Mutational analysis of a minibinder against Vibrio ThiS

The starting design is a helical minibinder of 94 residues that rests mainly its second and third helices on the sulfur carrier protein ThiS from Vibrio. All structures and binding outcomes described here come from prediction, and none has been measured.

Target sequence: MLVIFINQQPFEVVAETSLRELHTQLKLPQQGCVFSLNGDVVPRSEWEQVGLSAGDQISLFQAIAGG

Starting binder sequence: SSAAEAVKAFAEVFKKLAKKGNFKGLTEMLQKLVSKGLSENLVEELAELIYSAKNKGEIDEEKIKELGQKMVQYFEKNGNLKDLEDIFEYFKKQ

Predicted complex (target, then binder):
């Protein structure tokens, strides 16, 4: 288990969890979500390629659905 | 017009921050735009441009201008163009 931080709150994830898997575990909307990892924006197209490490600082940005 | 000036301001700010390597500033600008109601598709488009600039070294000026036009049109329709202008002016100084 790794401890990461999402909007400054601690979360535990299994080792080798990707941002794609994190999005699923958090039950977030299918559209309008953006993660920043340690200050770096990661778009949806890259989520499967980005694995989490202990201590990672994640910011979650969510646009309002419907526009 | 204010709309044309706002599109130009976005393009200048994006290119300035990206060329300086200030991707923290670009991420903060994205966060501010989201807080002001930027739509789902425009949020994702801006995120892709920021990622491409940082990780691929790709600054696509036509896509930046096109995104600027979409954002300005969106905020102008909602009567919030001033909010957008204020965001761009703030980040122009970073």
């Amino acid at each position: 288990m790794l401890v990461i931080f999402i909007n400054q709150q601690p979360f535990e994830v299994v080792a080798e969890t990707s941002l794609r898997e994190l999005h699923t575990q958090l039950k977030l909307p299918q559209q309008g979500c953006v993660f920043s990892l340690n200050g770096d924006v990661v778009p949806r197209s890259e989520w499967e390629q980005v694995g989490l490490s202990a201590g990672d600082q994640i910011s979650l940005f969510q646009a309002i659905a419907g526009g | 017009s204010s709309a044309a000036e706002a599109v130009k301001a976005f393009a200048e700010v994006f290119k300035k921050l990206a060329k300086k390597g200030n991707f923290k500033g670009l991420t903060e600008m994205l966060q501010k735009l989201v807080s002001k109601g930027l739509s789902e598709n425009l949020v994702e488009e801006l995120a892709e441009l920021i990622y491409s600039a940082k990780n691929k070294g790709e600054i696509d000026e036509e896509k930046i201008k096109e995104l600027g036009q979409k954002m300005v049109q969106y905020f102008e329709k909602n009567g919030n163009l001033k909010d957008l202008e204020d965001i761009f002016e703030y980040f122009k100084k970073q």

From helix 2, binder Thr27 and Leu30 lie against target Val41 and Phe61. Along helix 3, binder Glu40 meets the target's C-terminal tail, Glu44 forms a salt bridge with target Arg44, Glu48 and Tyr51 flank target Pro43, and Lys54 pairs with target Asp40. Each candidate is compared with the baseline, the best design so far.

The first candidate, Y51F with Y74W, scores level with the baseline. Binder Phe51 still covers target Pro43 and Glu46 but cannot hydrogen bond to Glu46, and binder Trp74 stays against target Gly67 without the tyrosine's backbone hydrogen bond. Both hydroxyls appear dispensable.

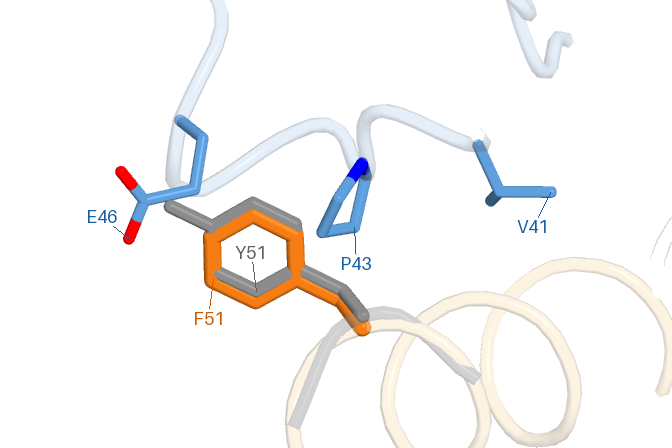
Y51F near target Val41, Pro43 and Glu46, with the old side chain in gray, the new one in orange and target residues in blue. In every panel, a dashed line is a polar contact in that particular model; only those that persist from model to model count as bonds in the text.

F23Y leaves the score essentially unchanged. Binder Phe23 in helix 2 only grazes target Gly39, and the tyrosine finds no lasting partner.

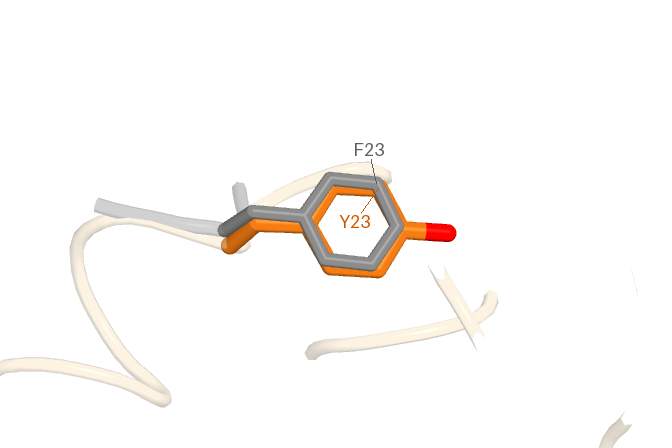
F23Y, with no target residue near enough to draw.

E44Y with E48L scores below the baseline. Binder Tyr44 lies along target Pro43, Arg44 and Ser45 and hydrogen bonds to Ser45, but gives up the salt bridge to Arg44 and a hydrogen bond to the target Gly32 backbone. Binder Leu48 keeps Pro43 and loses its own bond to Ser45. Removing polar pairings may be the cost, though neither mutation can be singled out.

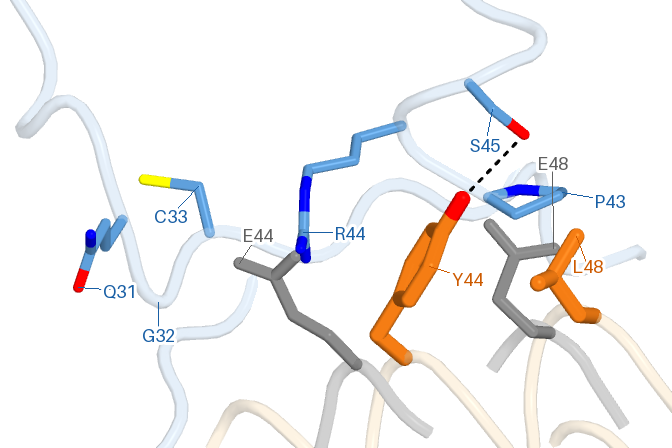
E44Y and E48L with target Gln31 to Cys33 and Pro43 to Ser45.

Combining V43A and Y51R gives a score far below the baseline. Previously, binder Val43 touched target Ala63 and binder Tyr51 covered target Pro43 and Glu46. The mutant cannot be placed reliably on the target, so its contacts offer no explanation, and either mutation could be responsible.

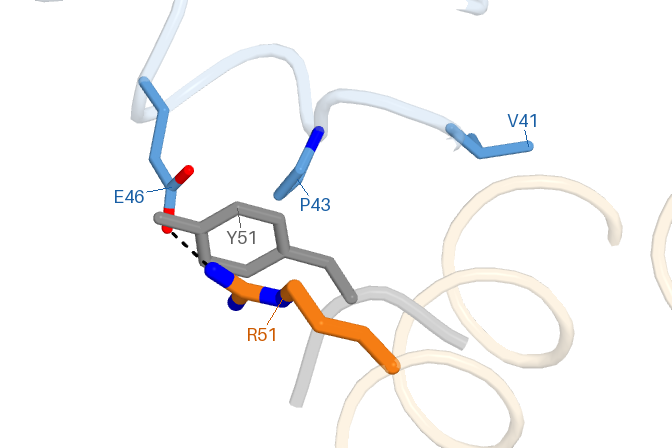
Y51R beside target Val41, Pro43 and Glu46.

I50Y scores below the baseline. Like the isoleucine, binder Tyr50 touches target Val41, and it adds a hydrogen bond to target Asp40. However, binder Thr27 loses target Phe61 and binder Glu44 packs less against target Gly32, suggesting that the larger ring unsettles the wider fit.

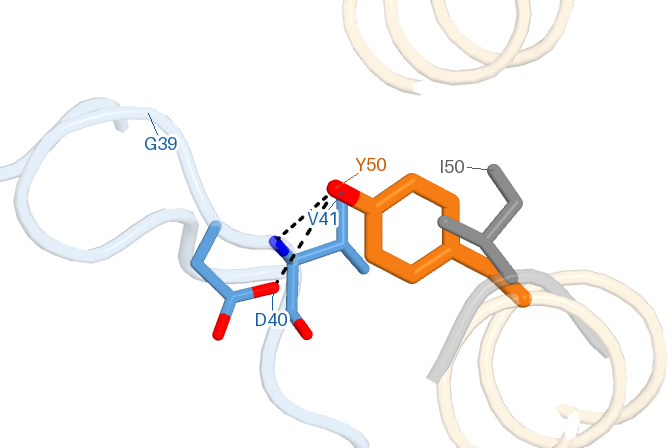
I50Y with target Gly39, Asp40 and Val41.

A6V with A9L makes no appreciable difference. Both positions lie in binder helix 1 and have no steady hold on the target before or after.

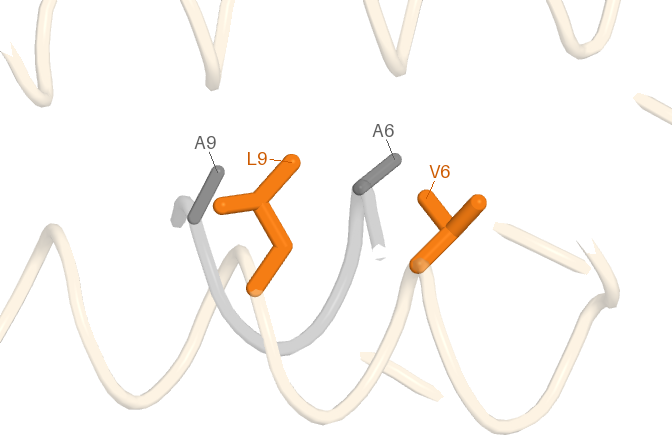
A6V and A9L, with no target residue within drawing range.

With E40M, the candidate falls below the baseline. Binder Glu40 touched target Gln31, Gly32 and Ala63 to Ala65. Methionine keeps Gly32 and Ala63 but turns toward target Cys33, Val34 and Gln62, while binder Thr27, Val43 and Glu44 each lose packing. A long hydrophobic side chain here may pull the helices out of position.

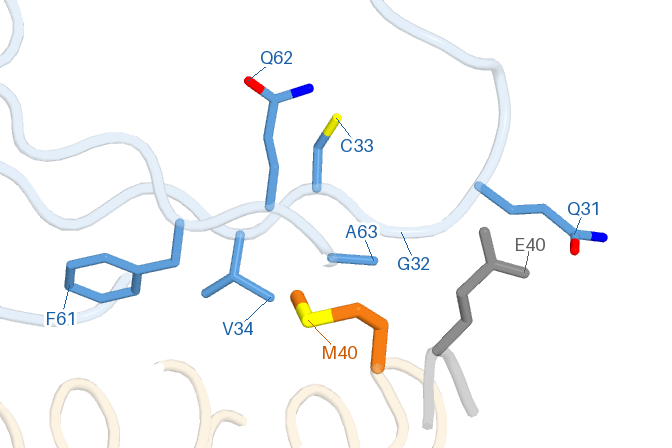
E40M among target Gln31 to Val34 and Phe61 to Ala63.

Y74S scores on a par with the baseline. The serine in binder helix 4 loses both the packing and the hydrogen bond that tyrosine made with target Gly67, so this contact with the end of the tail seems to contribute little.

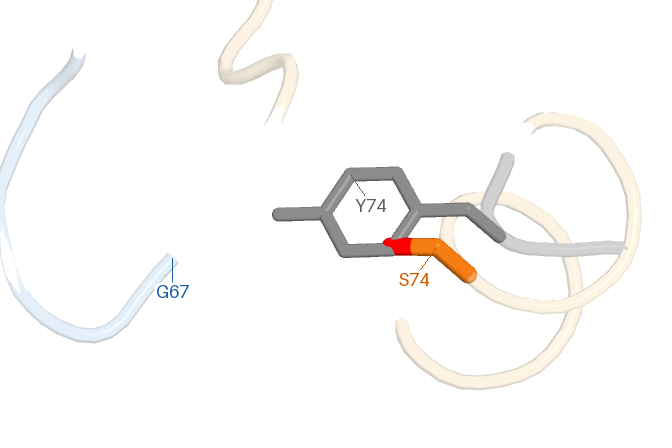
Y74S near target Gly67.

V34I scores above the baseline and is carried forward. Binder Val34 in helix 2 brushes target Phe61, Gln62 and Ala63, and isoleucine extends that light contact to Ile64. The extra carbon may fill this largely nonpolar spot better, but the contacts explain little, particularly as binder Leu30 loses target Phe61 and binder Glu40 loses target Ala65.

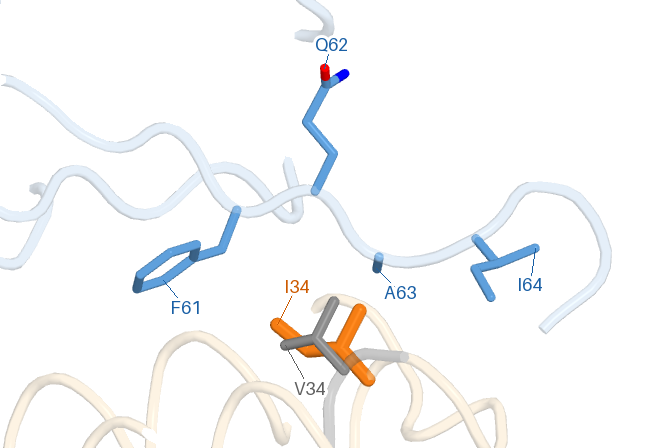
V34I with target Phe61 to Ile64.

On the Ile34 baseline, E40S is neutral. Binder Ser40 retains target Gln31 and lets go of Gly32 and Ala63. Set beside the methionine result, this suggests that the position needs no charge and accepts a small polar residue more readily than a long nonpolar one.

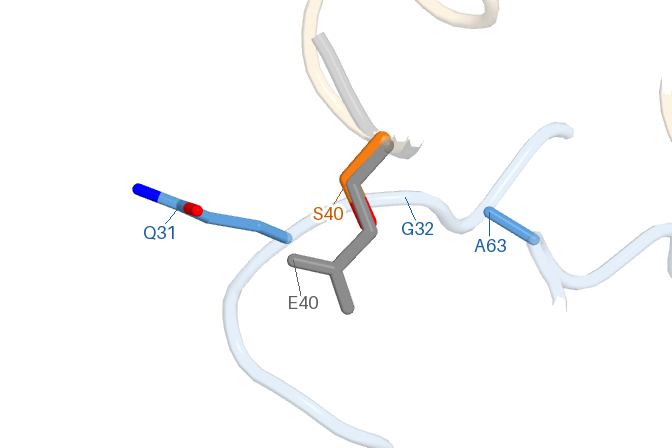
E40S with target Gln31, Gly32 and Ala63.

L42H also scores about the same as the baseline. Although the position is in binder helix 3, neither leucine nor histidine engages the target consistently.

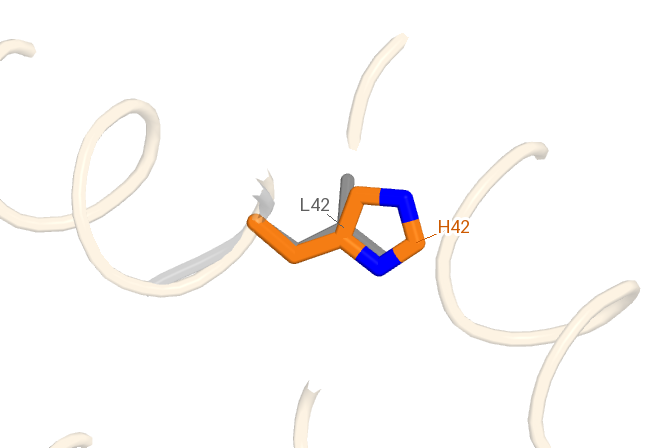
L42H, with no target residue close enough to show.

Pairing S39G with L42H again leaves the score about where it was. Binder Ser39, in the loop before helix 3, skims target Ala63 and Gly67, whereas glycine skims only Ala63. Binder His42 remains uninvolved, and binder Ile34 settles against target Phe61 with no evident benefit.

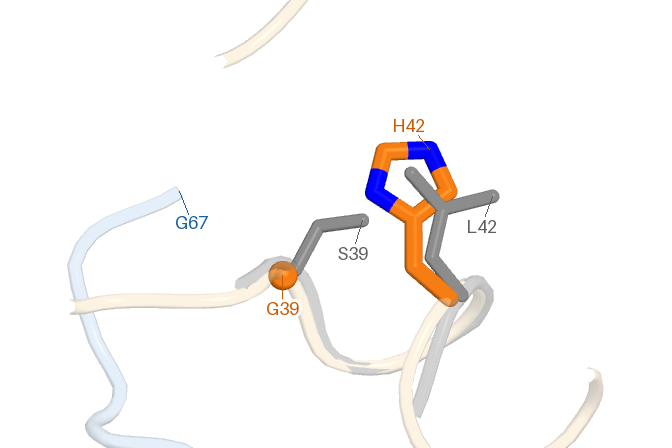
S39G and L42H, with target Gly67.

E48M with Y51F scores below the baseline. The binder keeps its packing around target Pro43, but Met48 loses the hydrogen bond to target Ser45 and Phe51 the one to target Glu46. Since Y51F was tolerated earlier and both candidates lacking Glu48 fell, suspicion rests on position 48, although it is never mutated alone.

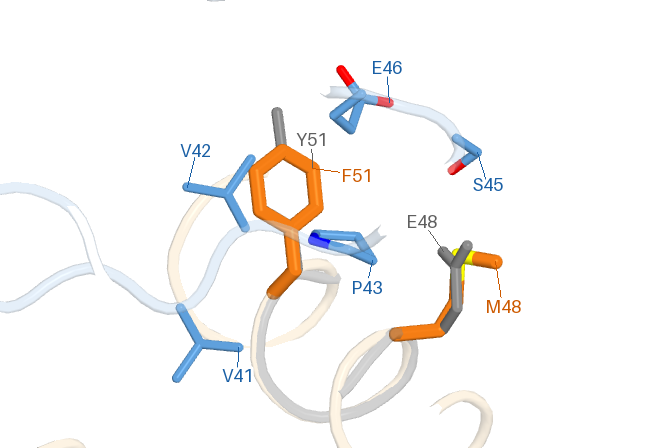
E48M and Y51F with target Val41 to Pro43, Ser45 and Glu46.

S39G with Y51W scores far above the baseline, and both mutations are carried forward. Binder Trp51 gives up the hydrogen bond to target Glu46 but spreads from Pro43 and Glu46 onto target Val42 and Val50, plausibly because its larger ring covers more nonpolar surface. Binder Gly39 now lightly touches target Ile64, Gly66 and Gly67. The whole binder shifts: its Lys24 and Thr27 move onto target Gly39, and Thr27 also gains target Asp40. In exchange, binder Thr27 leaves target Phe61, Glu40 leaves target Ala63, and Glu44 loses its bond to target Gly32.

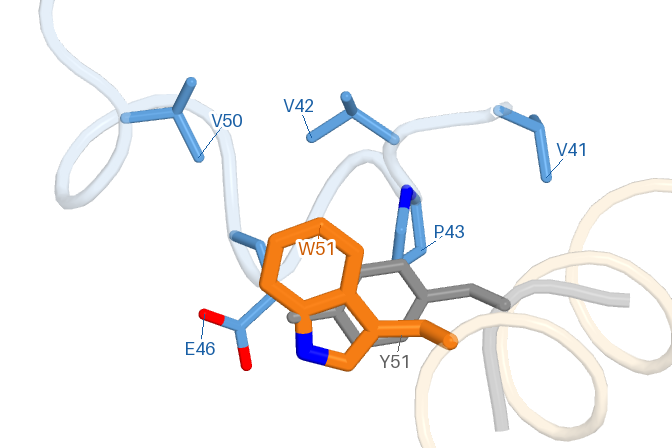
Y51W with target Val41 to Pro43, Glu46 and Val50.

The reversion W51Y scores far below the new baseline. Binder Tyr51 recovers the hydrogen bond to target Glu46 but releases Val42 and Val50, and the binder slides back to its earlier contacts. Because binder Gly39 is still present, this isolates tryptophan as necessary for the gain and implies that its broad packing outweighs the hydrogen bond.

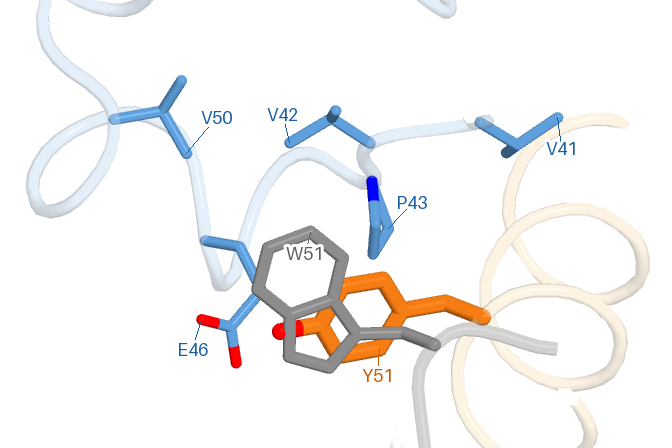
W51Y with target Val41 to Pro43, Glu46 and Val50.

Q31Y with G39R roughly matches the baseline. Binder Tyr31 keeps the glutamine's contact with target Phe61 and adds a hydrogen bond to target Ser36. Binder Arg39 lies more firmly along the tail than glycine and bonds to the target Ala65 backbone, while binder Tyr74 loses target Gly67. The added contacts bring no net gain, perhaps because the tail is flexible.

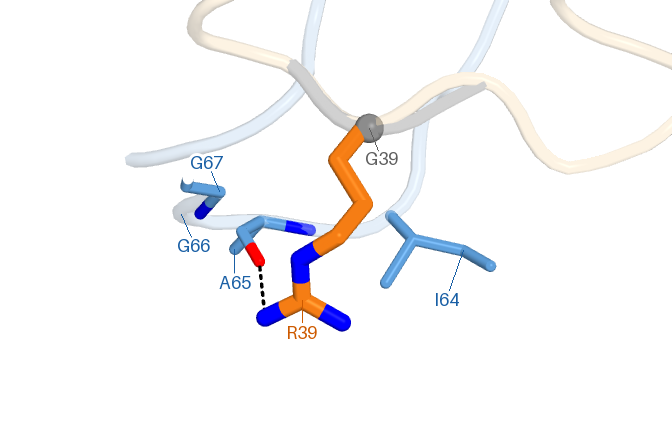
G39R along target Ile64 to Gly67.

K93Q has no notable effect on the score. Neither side chain at this position in binder helix 5 makes sustained contact with the target.

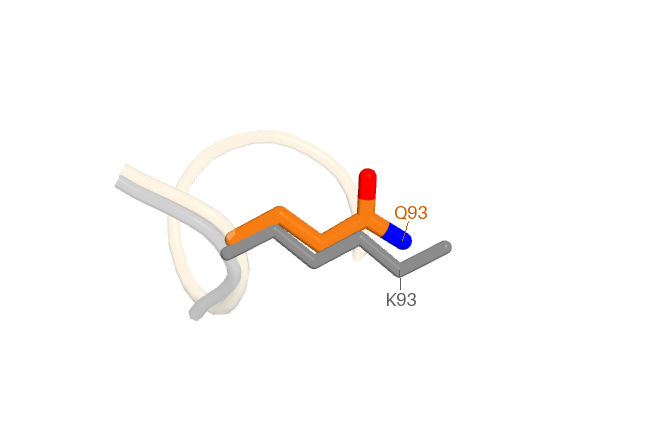
K93Q, with no target residue near enough to appear.

E44R with A47S scores about even with the baseline. Binder Glu44, which in this pose bonds to the backbone of target Arg44, becomes an arginine close to that same positive residue. Binder Ser47 keeps target Pro43 but loses the alanine's contact with target Val41. The contacts do not explain why these apparent setbacks are tolerated.

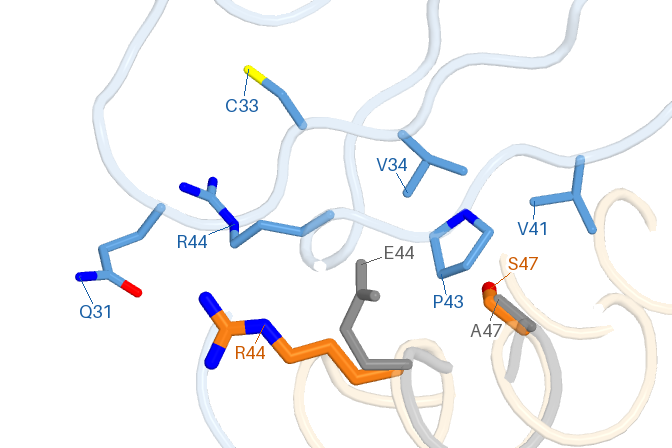
E44R and A47S with target Gln31, Cys33, Val34, Val41, Pro43 and Arg44.

The best design overall carries V34I, S39G and Y51W. It scores far above the starting design, and its interface is predicted with confidence.

Final binder sequence: SSAAEAVKAFAEVFKKLAKKGNFKGLTEMLQKLISKGLGENLVEELAELIWSAKNKGEIDEEKIKELGQKMVQYFEKNGNLKDLEDIFEYFKKQ

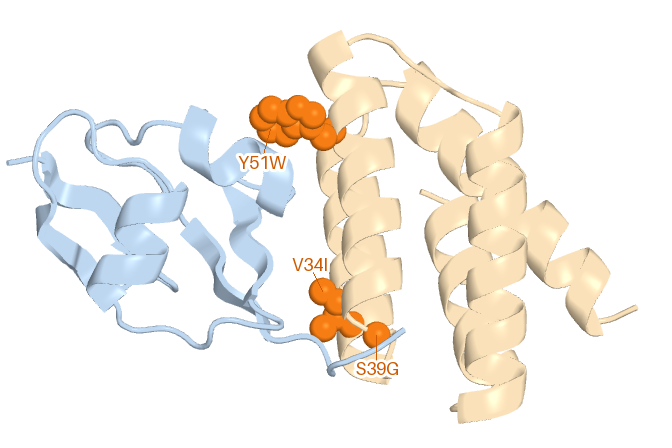
The final complex, with the target in pale blue, the binder in pale orange and side chains that differ from the start as orange spheres.

Against ThiS, the predictions favor above all a tryptophan at binder position 51, spanning target Val42, Pro43, Glu46 and Val50. Target Val41 is surrounded by binder Thr27, Leu30, Ala47 and Ile50, and position 50 does better with isoleucine than with a bulky tyrosine. Isoleucine is preferred over valine at binder position 34, near target Val34 and Ala63. At the polar rim, binder Glu48 is probably worth keeping for its bond to target Ser45, and binder Lys24 and Lys54 complement target Asp40, though neither lysine is tested. Binder Glu40 and Asn41 hold the target's tail through backbone hydrogen bonds in the final model, while added side-chain contacts there show no predicted benefit. The predictions argue against methionine at binder position 40, nonpolar replacements for Glu48, and the combination of V43A with Y51R, and they offer no gain from the mutations tried away from the interface.